The chemical problem at this site on the DUF2383 domain-containing protein from Planctomycetota is that greasy and charged groups sit side by side. The end of a helix presents a leucine among a glutamate and arginines, then runs into a proline-rich loop. A binder has to cover the nonpolar surface while leaving those charges paired or in water.

Target sequence: MNHQADIDTLNALLAAEYGSLVHRLAEAGAHVTWPAAGDHQIVQQMLRETQAHQAALAEAILRLRGAPRPPTYPTSVGGVHYLKLSFLMPQVIANVRNLVRLYEAARVVDKAAAQVVRRHLDDHRRHLTELERLHATLPRQAS

Starting minibinder, 65 residues: SKIEFKTSEEFLKNPEAIVKVLKALITGDFSEIKGPSQYQRGARWAVKYLSDEEYDKLLEEAKNS

Computed backbone of the complex, before any changes:
């Protein structure tokens, strides 16, 4: 009956996951030189997880009788091309921080969907903590 | 080669097409159905016209295929 607020919230999170800089790095390919060994491992895990997060959000929306909003067509023209990865890592960290903020603000009534949101929030928090520890000396990027 | 539906009646008679629409929305793989607007339209038709039991069965099939 009143699932629409949950559907809207989940669709906003889905859009944020799809548009994430980590997802765009996956599309840019394997020619990236990682500035720290831990960066490669963390970013690779986040890339594997972003597809799983998108699928879980879409499934939760469909279970609530909503329609997931698919991403608009190809995100490829974004122009994030081959900058040194050390320049990109502050932007990756800022993007993950924004995802944490969005997930923390999300209010979902349906219990199963709320569990999805909490699991994804925990995933992003774990990655943010490790990235911030590895890059404590990197300057923070202004939005 | 790609699937296209002009009416809800045509779509709802084809459970394989319904499963493909739901799977595409879960996986983000829109290669088998013409145009992304058909995915959202198909999902809305499935929600609107299928019984809850039939919708849940097809959704579970999409998740597992």
């Amino acid at each position: 009956m009143n699932h629409q607020a949950d559907i809207d919230t989940l669709n906003a999170l889905l859009a944020a996951e799809y548009g994430s800089l980590v997802h765009r790095l996956a599309e840019a390919g394997a020619h990236v030189t990682w500035p720290a060994a831990g960066d490669h491992q963390i970013v690779q895990q986040m890339l594997r997880e972003t597809q799983a997060h998108q699928a879980a959000l879409a499934e939760a929306i469909l279970r609530l009788r909503g329609a997931p909003r698919p991403p608009t067509y190809p995100t490829s023209v974004g122009g994030v091309h081959y900058l040194k990865l050390s320049f990109l890592m502050p932007q990756v960290i800022a993007n993950v921080r924004n995802l944490v903020r969005l997930y923390e603000a999300a209010r979902v009534v349906d219990k199963a969907a709320a569990q999805v949101v909490r699991r994804h929030l925990d995933d992003h928090r774990r990655h943010l903590t490790e990235l911030e520890r590895l890059h404590a000396t990197l300057p923070r990027q202004a939005s | 080669s790609k699937i296209e539906f002009k009416t809800s009646e045509e779509f709802l008679k084809n459970p394989e097409a319904i499963v493909k629409v739901l799977k595409a929305l879960i996986t983000g793989d829109f290669s088998e159905i013409k145009g992304p607007s058909q995915y959202q339209r198909g999902a809305r038709w499935a929600v609107k016209y299928l019984s809850d039991e039939e919708y849940d069965k097809l959704l579970e099939e999409a998740k597992n295929s």

All the structures and binding effects here come from computation, and none has been measured. Each variant is built on the baseline, meaning the best design up to that point.

## Variant 1: position 56

The first replacement is aspartate 56 to tyrosine, in binder helix 4, where the aspartate forms a salt bridge with target Arg65. The thing to know about it is that it strengthens the predicted interaction, so it enters the baseline.

Tyr56 lies against target Arg63 and Arg65 and hydrogen bonds to the Arg63 backbone. The binder also shifts, bringing its Leu22 onto target Leu62 and its Ala46 and Val47 backbones into hydrogen bonds with Arg65. The gain may owe as much to this reseating as to the ring.

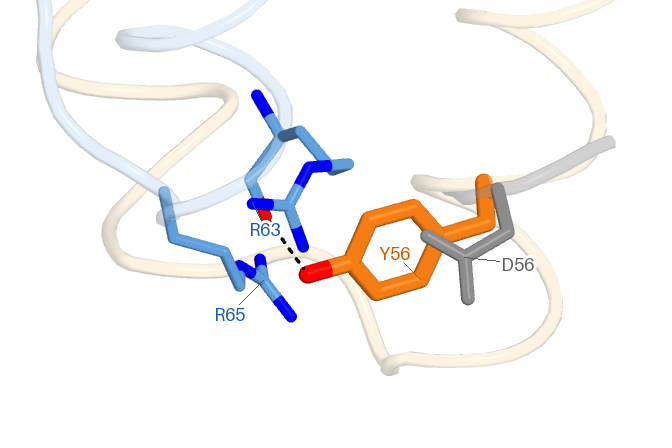
Aspartate 56 (old side chain, gray) to tyrosine (new, orange), with target Arg63 and Arg65 in blue. These views use one predicted model apiece and draw its polar contacts as dashes; the text counts only contacts that most of the models share.

## Variant 2: position 30

Phenylalanine 30 to leucine shrinks a binder loop residue that rests on target Pro71. The replacement is predicted to be binding-neutral and is not kept. Leu30 makes no lasting contact, which suggests the ring contributes little here.

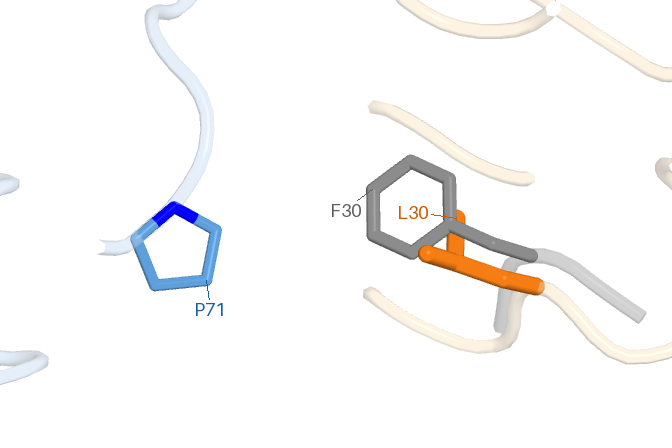
Phenylalanine 30 to leucine, with target Pro71.

## Variant 3: positions 25, 30 and 44

This variant combines leucine 25 to tyrosine, phenylalanine 30 to tyrosine and arginine 44 to glutamate. Leu25, in binder helix 2, touches target Leu62 and Pro68, Phe30 touches Pro71, and Arg44, in helix 3, grazes Ala67. Against the target, the variant is predicted to perform better than the baseline, and all three replacements carry forward.

Tyr25 keeps the leucine's partners and reaches target Ala58, Glu44 settles against Ala67, and Tyr30 has no stable contact. Wider nonpolar coverage could help, as could less positive charge near the target's arginines, but the contributions can't be separated.

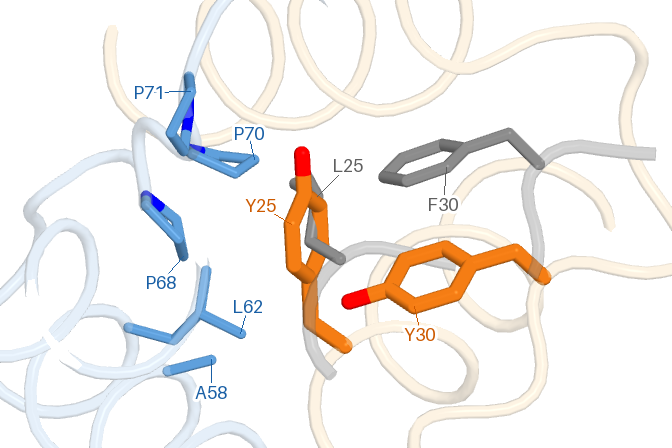
Leucine 25 and phenylalanine 30 to tyrosine, with target Ala58, Leu62, Pro68, Pro70 and Pro71.

## Variant 4: positions 25, 55 and 56

Next come tyrosine 25 to leucine, tyrosine 55 to methionine and tyrosine 56 to aspartate. Tyr25 covers target Ala58, Leu62 and Pro68, and Tyr56 engages Arg63 and Arg65. Tyr55, in binder helix 4, lies on target Leu62 and Arg65 and hydrogen bonds to the Leu62 backbone. After these replacements, the predicted affinity is far lower, and the baseline stands.

In the shifted complex, Met55 retains only Arg65, Leu25 misses Ala58, and Asp56 pairs with Arg63. Losing Tyr55's hold on Leu62 is a plausible cause, though it is not isolated here.

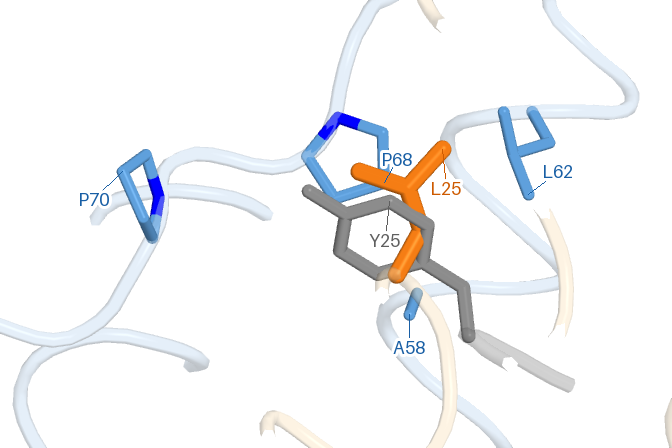
Tyrosine 25 to leucine, with target Ala58, Leu62, Pro68 and Pro70.

## Variant 5: positions 26, 43 and 59

The replacements are isoleucine 26 to valine in helix 2, alanine 43 to glutamate in helix 3 and leucine 59 to glutamine in helix 4. Ile26 contacts target Glu59, Ala43 skims Ala67 and Pro68, and Leu59 sits on Leu62. The thing to know about this set is that it greatly weakens the predicted interaction, so it is dropped.

No reliable bound arrangement emerges. Crowding a charge against the target loop, or putting an amide beside Leu62, might be responsible.

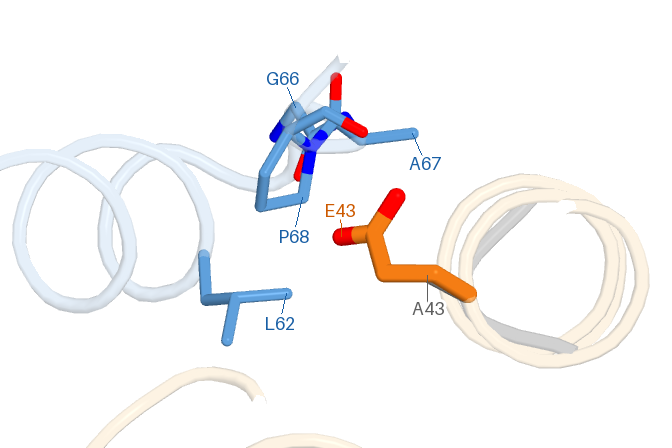
Alanine 43 to glutamate, overlaid on the baseline pose, with target Leu62, Gly66, Ala67 and Pro68.

## Variant 6: positions 44, 55 and 63

Glutamate 44 to asparagine comes with tyrosine 55 to aspartate and lysine 63 to proline. Glu44 touches target Ala67, Tyr55 spans Leu62 and Arg65, and the binder's Lys63 forms a salt bridge with target Glu59. The combination is a large predicted loss for binding and is set aside.

The binder can't be placed with confidence. Removing the ring, removing the salt bridge and putting proline into helix 4 could each contribute.

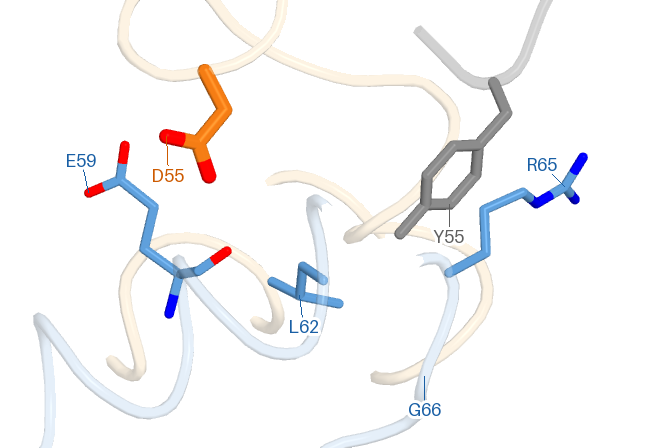
Tyrosine 55 to aspartate, overlaid on the baseline pose, with target Glu59, Leu62, Arg65 and Gly66.

## Variant 7: positions 22, 43 and 59

This one has leucine 22 to glycine in helix 2, alanine 43 to glycine and leucine 59 to valine. Both leucines press on target Leu62, while Ala43 brushes Ala67 and Pro68. Against the target, the variant is predicted to perform far worse than the baseline, which stays.

Val59 still reaches Leu62, but Gly22 hardly does. The binder moves, losing its salt bridge to target Glu59 and Ala46's hydrogen bond to target Arg65. Thinner packing and helices loosened by glycine are both likely factors.

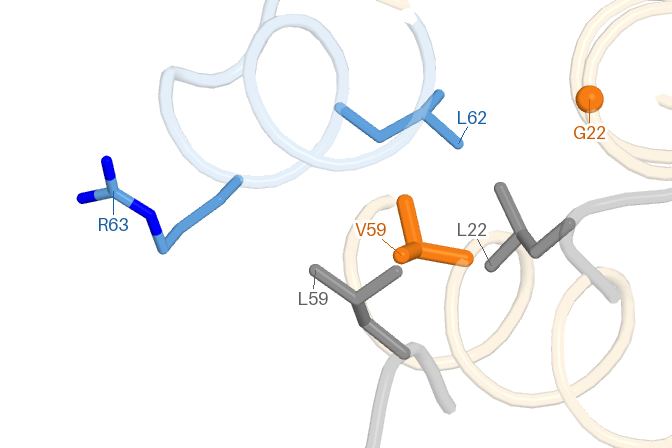
Leucine 59 to valine and leucine 22 to glycine, with target Leu62 and Arg63.

## Variant 8: positions 28, 55 and 59

Here the binder takes glycine 28 to serine, tyrosine 55 to phenylalanine and leucine 59 to glycine. Gly28, in a loop, just reaches target Ala55, and the other two both contact Leu62. After these replacements, the computed affinity is much lower, and none is retained.

There is no dependable complex to inspect. Phenylalanine lacks the hydroxyl for bonding to the Leu62 backbone, and glycine has no side chain to pack, so either is a reasonable suspect.

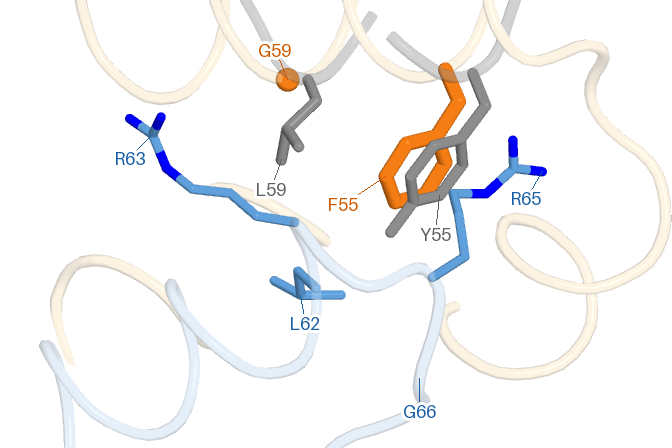
Tyrosine 55 to phenylalanine and leucine 59 to glycine, with target Leu62, Arg63, Arg65 and Gly66.

## Variant 9: position 55

Tyrosine 55 to aspartate now appears alone, replacing the ring that spans target Leu62 and Arg65. The thing to know about this replacement is that it sharply weakens the modelled interaction. The baseline keeps its tyrosine.

The binding geometry becomes uncertain. A nearby arginine might seem to invite an acid, but aspartate probably can't cover Leu62, and it cannot donate the tyrosine's hydrogen bond. This alone could account for variant 6.

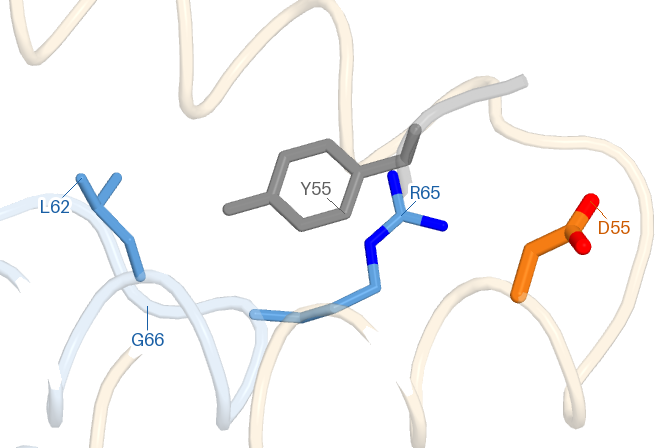
Tyrosine 55 to aspartate, overlaid on the baseline pose, with target Leu62, Arg65 and Gly66.

## Variant 10: position 50

Leucine 50 to aspartate changes a binder loop residue whose backbone hydrogen bonds to target Arg65. It is a large loss for predicted binding and is discarded.

No well-defined complex results. Aspartate has the same backbone atoms, so the contact itself doesn't explain this. Perhaps the leucine side chain holds the loop in shape.

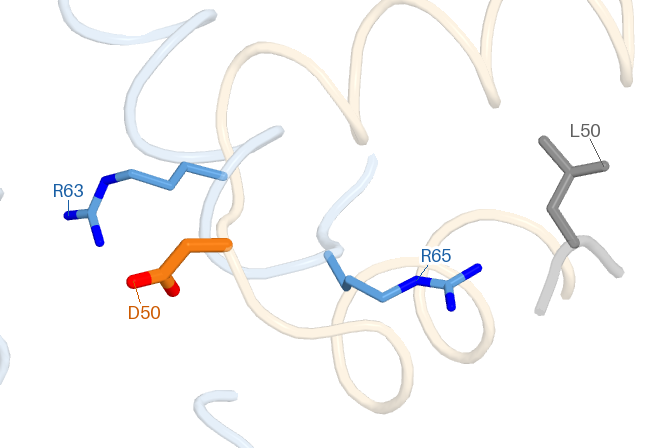
Leucine 50 to aspartate, overlaid on the baseline pose, with target Arg63 and Arg65.

## Variant 11: position 25

Tyrosine 25 to phenylalanine takes the hydroxyl off the ring covering target Ala58, Leu62 and Pro68. Against the target, this variant is predicted to perform on par with the baseline, so tyrosine stays.

Phe25 lies on target Pro68 and Pro70, while binder Ile26 picks up Leu62 and binder Gln40 picks up Arg69. The hydroxyl seems dispensable, perhaps because the packing redistributes.

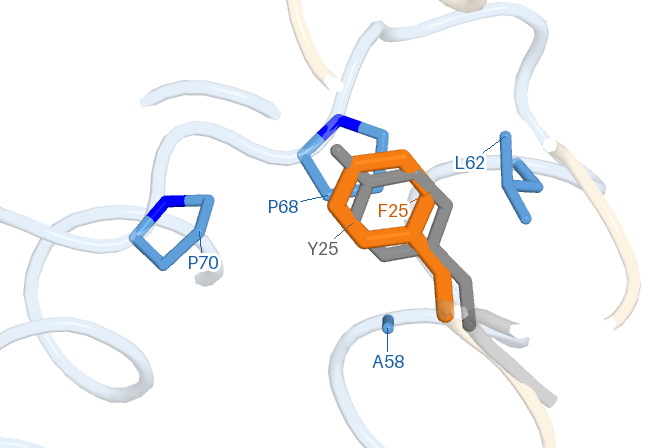
Tyrosine 25 to phenylalanine, with target Ala58, Leu62, Pro68 and Pro70.

## Variant 12: position 56

Tyrosine 56 to aspartate restores the starting residue where the ring meets target Arg63 and Arg65. After this replacement, the predicted affinity is about the same, and the baseline is unchanged.

Asp56 finds no regular partner, and binder Ala46 loses its hydrogen bond to Arg65, so the contacts don't readily explain the tie. Given variant 1, the value of Tyr56 apparently depends on the rest of the binder.

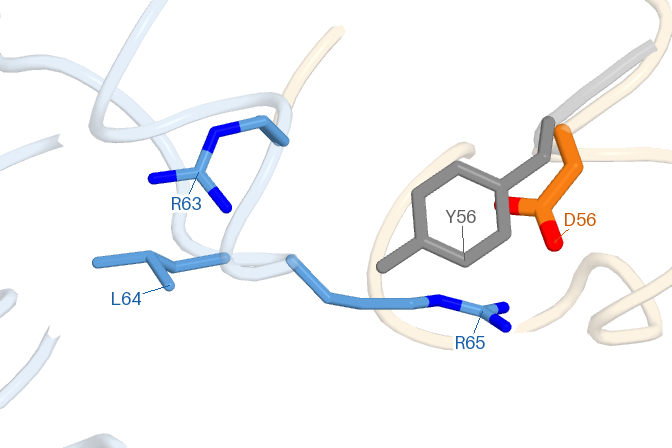
Tyrosine 56 to aspartate, with target Arg63, Leu64 and Arg65.

## Variant 13: position 33

Isoleucine 33 to glycine removes a binder loop side chain that has no persistent contact with the target. It is a predicted gain for binding and joins the baseline.

Gly33 has no such contact either. Elsewhere, binder Tyr30 gains target Pro71 and binder Glu44 loses Ala67. A more flexible loop may settle differently, but the contacts offer no clear explanation.

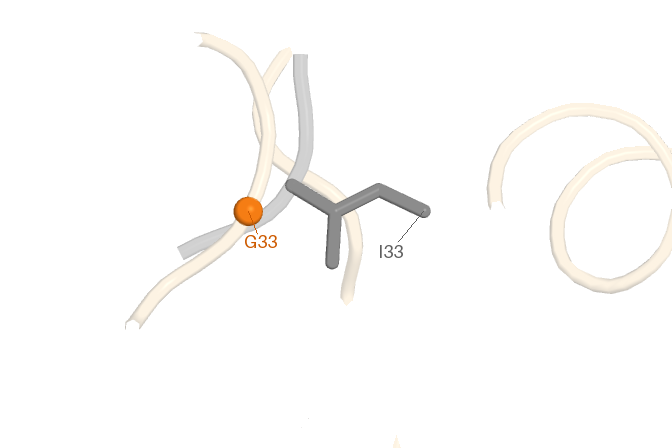
Isoleucine 33 to glycine, with no target residue near enough to draw.

## Variant 14: positions 48, 52 and 56

This variant brings lysine 48 to leucine, aspartate 52 to glutamate and tyrosine 56 to phenylalanine. Lys48, in helix 3, grazes target Arg65, Asp52, in helix 4, forms a salt bridge with it, and Tyr56 engages both Arg63 and Arg65. The thing to know about the trio is that it severely weakens the predicted interaction, so it is not adopted.

The binder's placement is unresolved. Since position 56 tolerates aspartate in variant 12, suspicion leans toward the longer acid at 52 or the leucine at 48, though neither is tested alone.

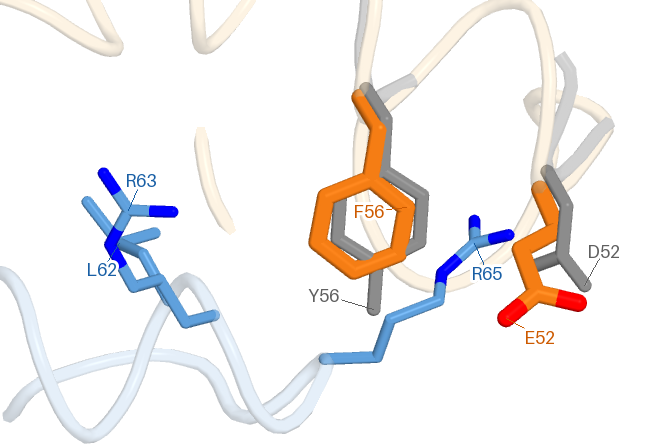
Tyrosine 56 to phenylalanine and aspartate 52 to glutamate, overlaid on the baseline pose, with target Leu62, Arg63 and Arg65.

## Variant 15: position 55

Tyrosine 55 to glutamine puts a neutral hydrogen bond donor in place of the ring on target Leu62 and Arg65. After the replacement, the expected affinity is far lower, and Tyr55 remains.

No trustworthy pose is found. With both glutamine and aspartate faring badly, the missing tyrosine is a likelier cause than added charge.

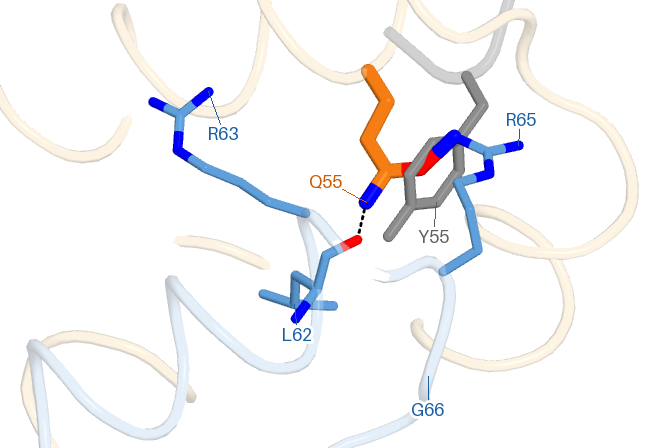
Tyrosine 55 to glutamine, with target Leu62, Arg63, Arg65 and Gly66.

## Variant 16: position 46

Alanine 46 to aspartate alters a helix 3 residue whose backbone hydrogen bonds to target Arg65. The replacement is a large computed loss for binding and is left out.

The prediction settles on no convincing complex. A bigger, charged side chain may disturb the stretch of binder backbone that receives the arginine.

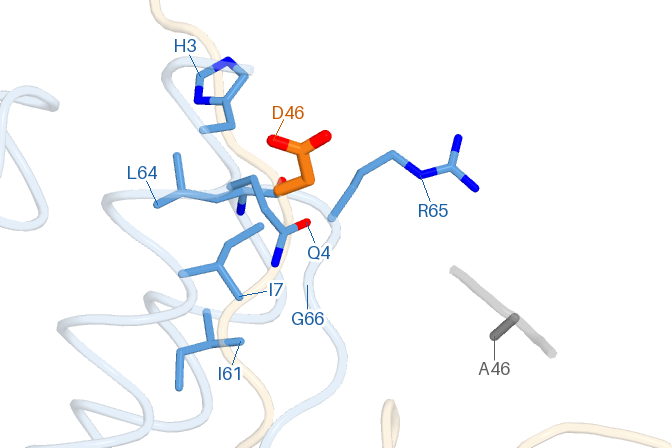
Alanine 46 to aspartate, overlaid on the baseline pose, with target residues including Ile61, Leu64, Arg65 and Gly66.

## The resulting design

The best design overall is variant 13, which carries Tyr25, Tyr30, Gly33, Glu44 and Tyr56. It is predicted to bind far better than the start, with a confidently modelled interface.

Final sequence: SKIEFKTSEEFLKNPEAIVKVLKAYITGDYSEGKGPSQYQRGAEWAVKYLSDEEYYKLLEEAKNS

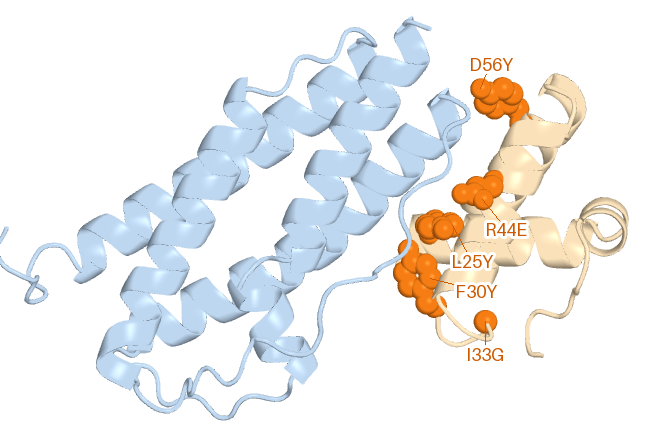
The final complex, with the target pale blue, the binder pale orange and side chains that differ from the start as orange spheres.

The predictions favor a binder organized around target Leu62 and Arg65. The clearest preference is tyrosine at binder position 55, touching both and hydrogen bonding to the Leu62 backbone. Leucines at 22 and 59 complete that nonpolar cover, though their evidence comes from combined replacements. Arg65 is held by binder Asp52 and the backbones of Ala46, Val47 and Leu50, while binder Lys63 pairs with target Glu59.

The edges look more forgiving. Binder position 25 accepts tyrosine or phenylalanine, 30 tolerates leucine, tyrosine at 56 helps in one background but is dispensable in another, and glycine is favored over isoleucine at 33. The predictions argue against trimming the side chains around Leu62 and against adding acids simply because Arg65 is close: aspartate at 46, 50 or 55 is enough on its own for a large predicted loss.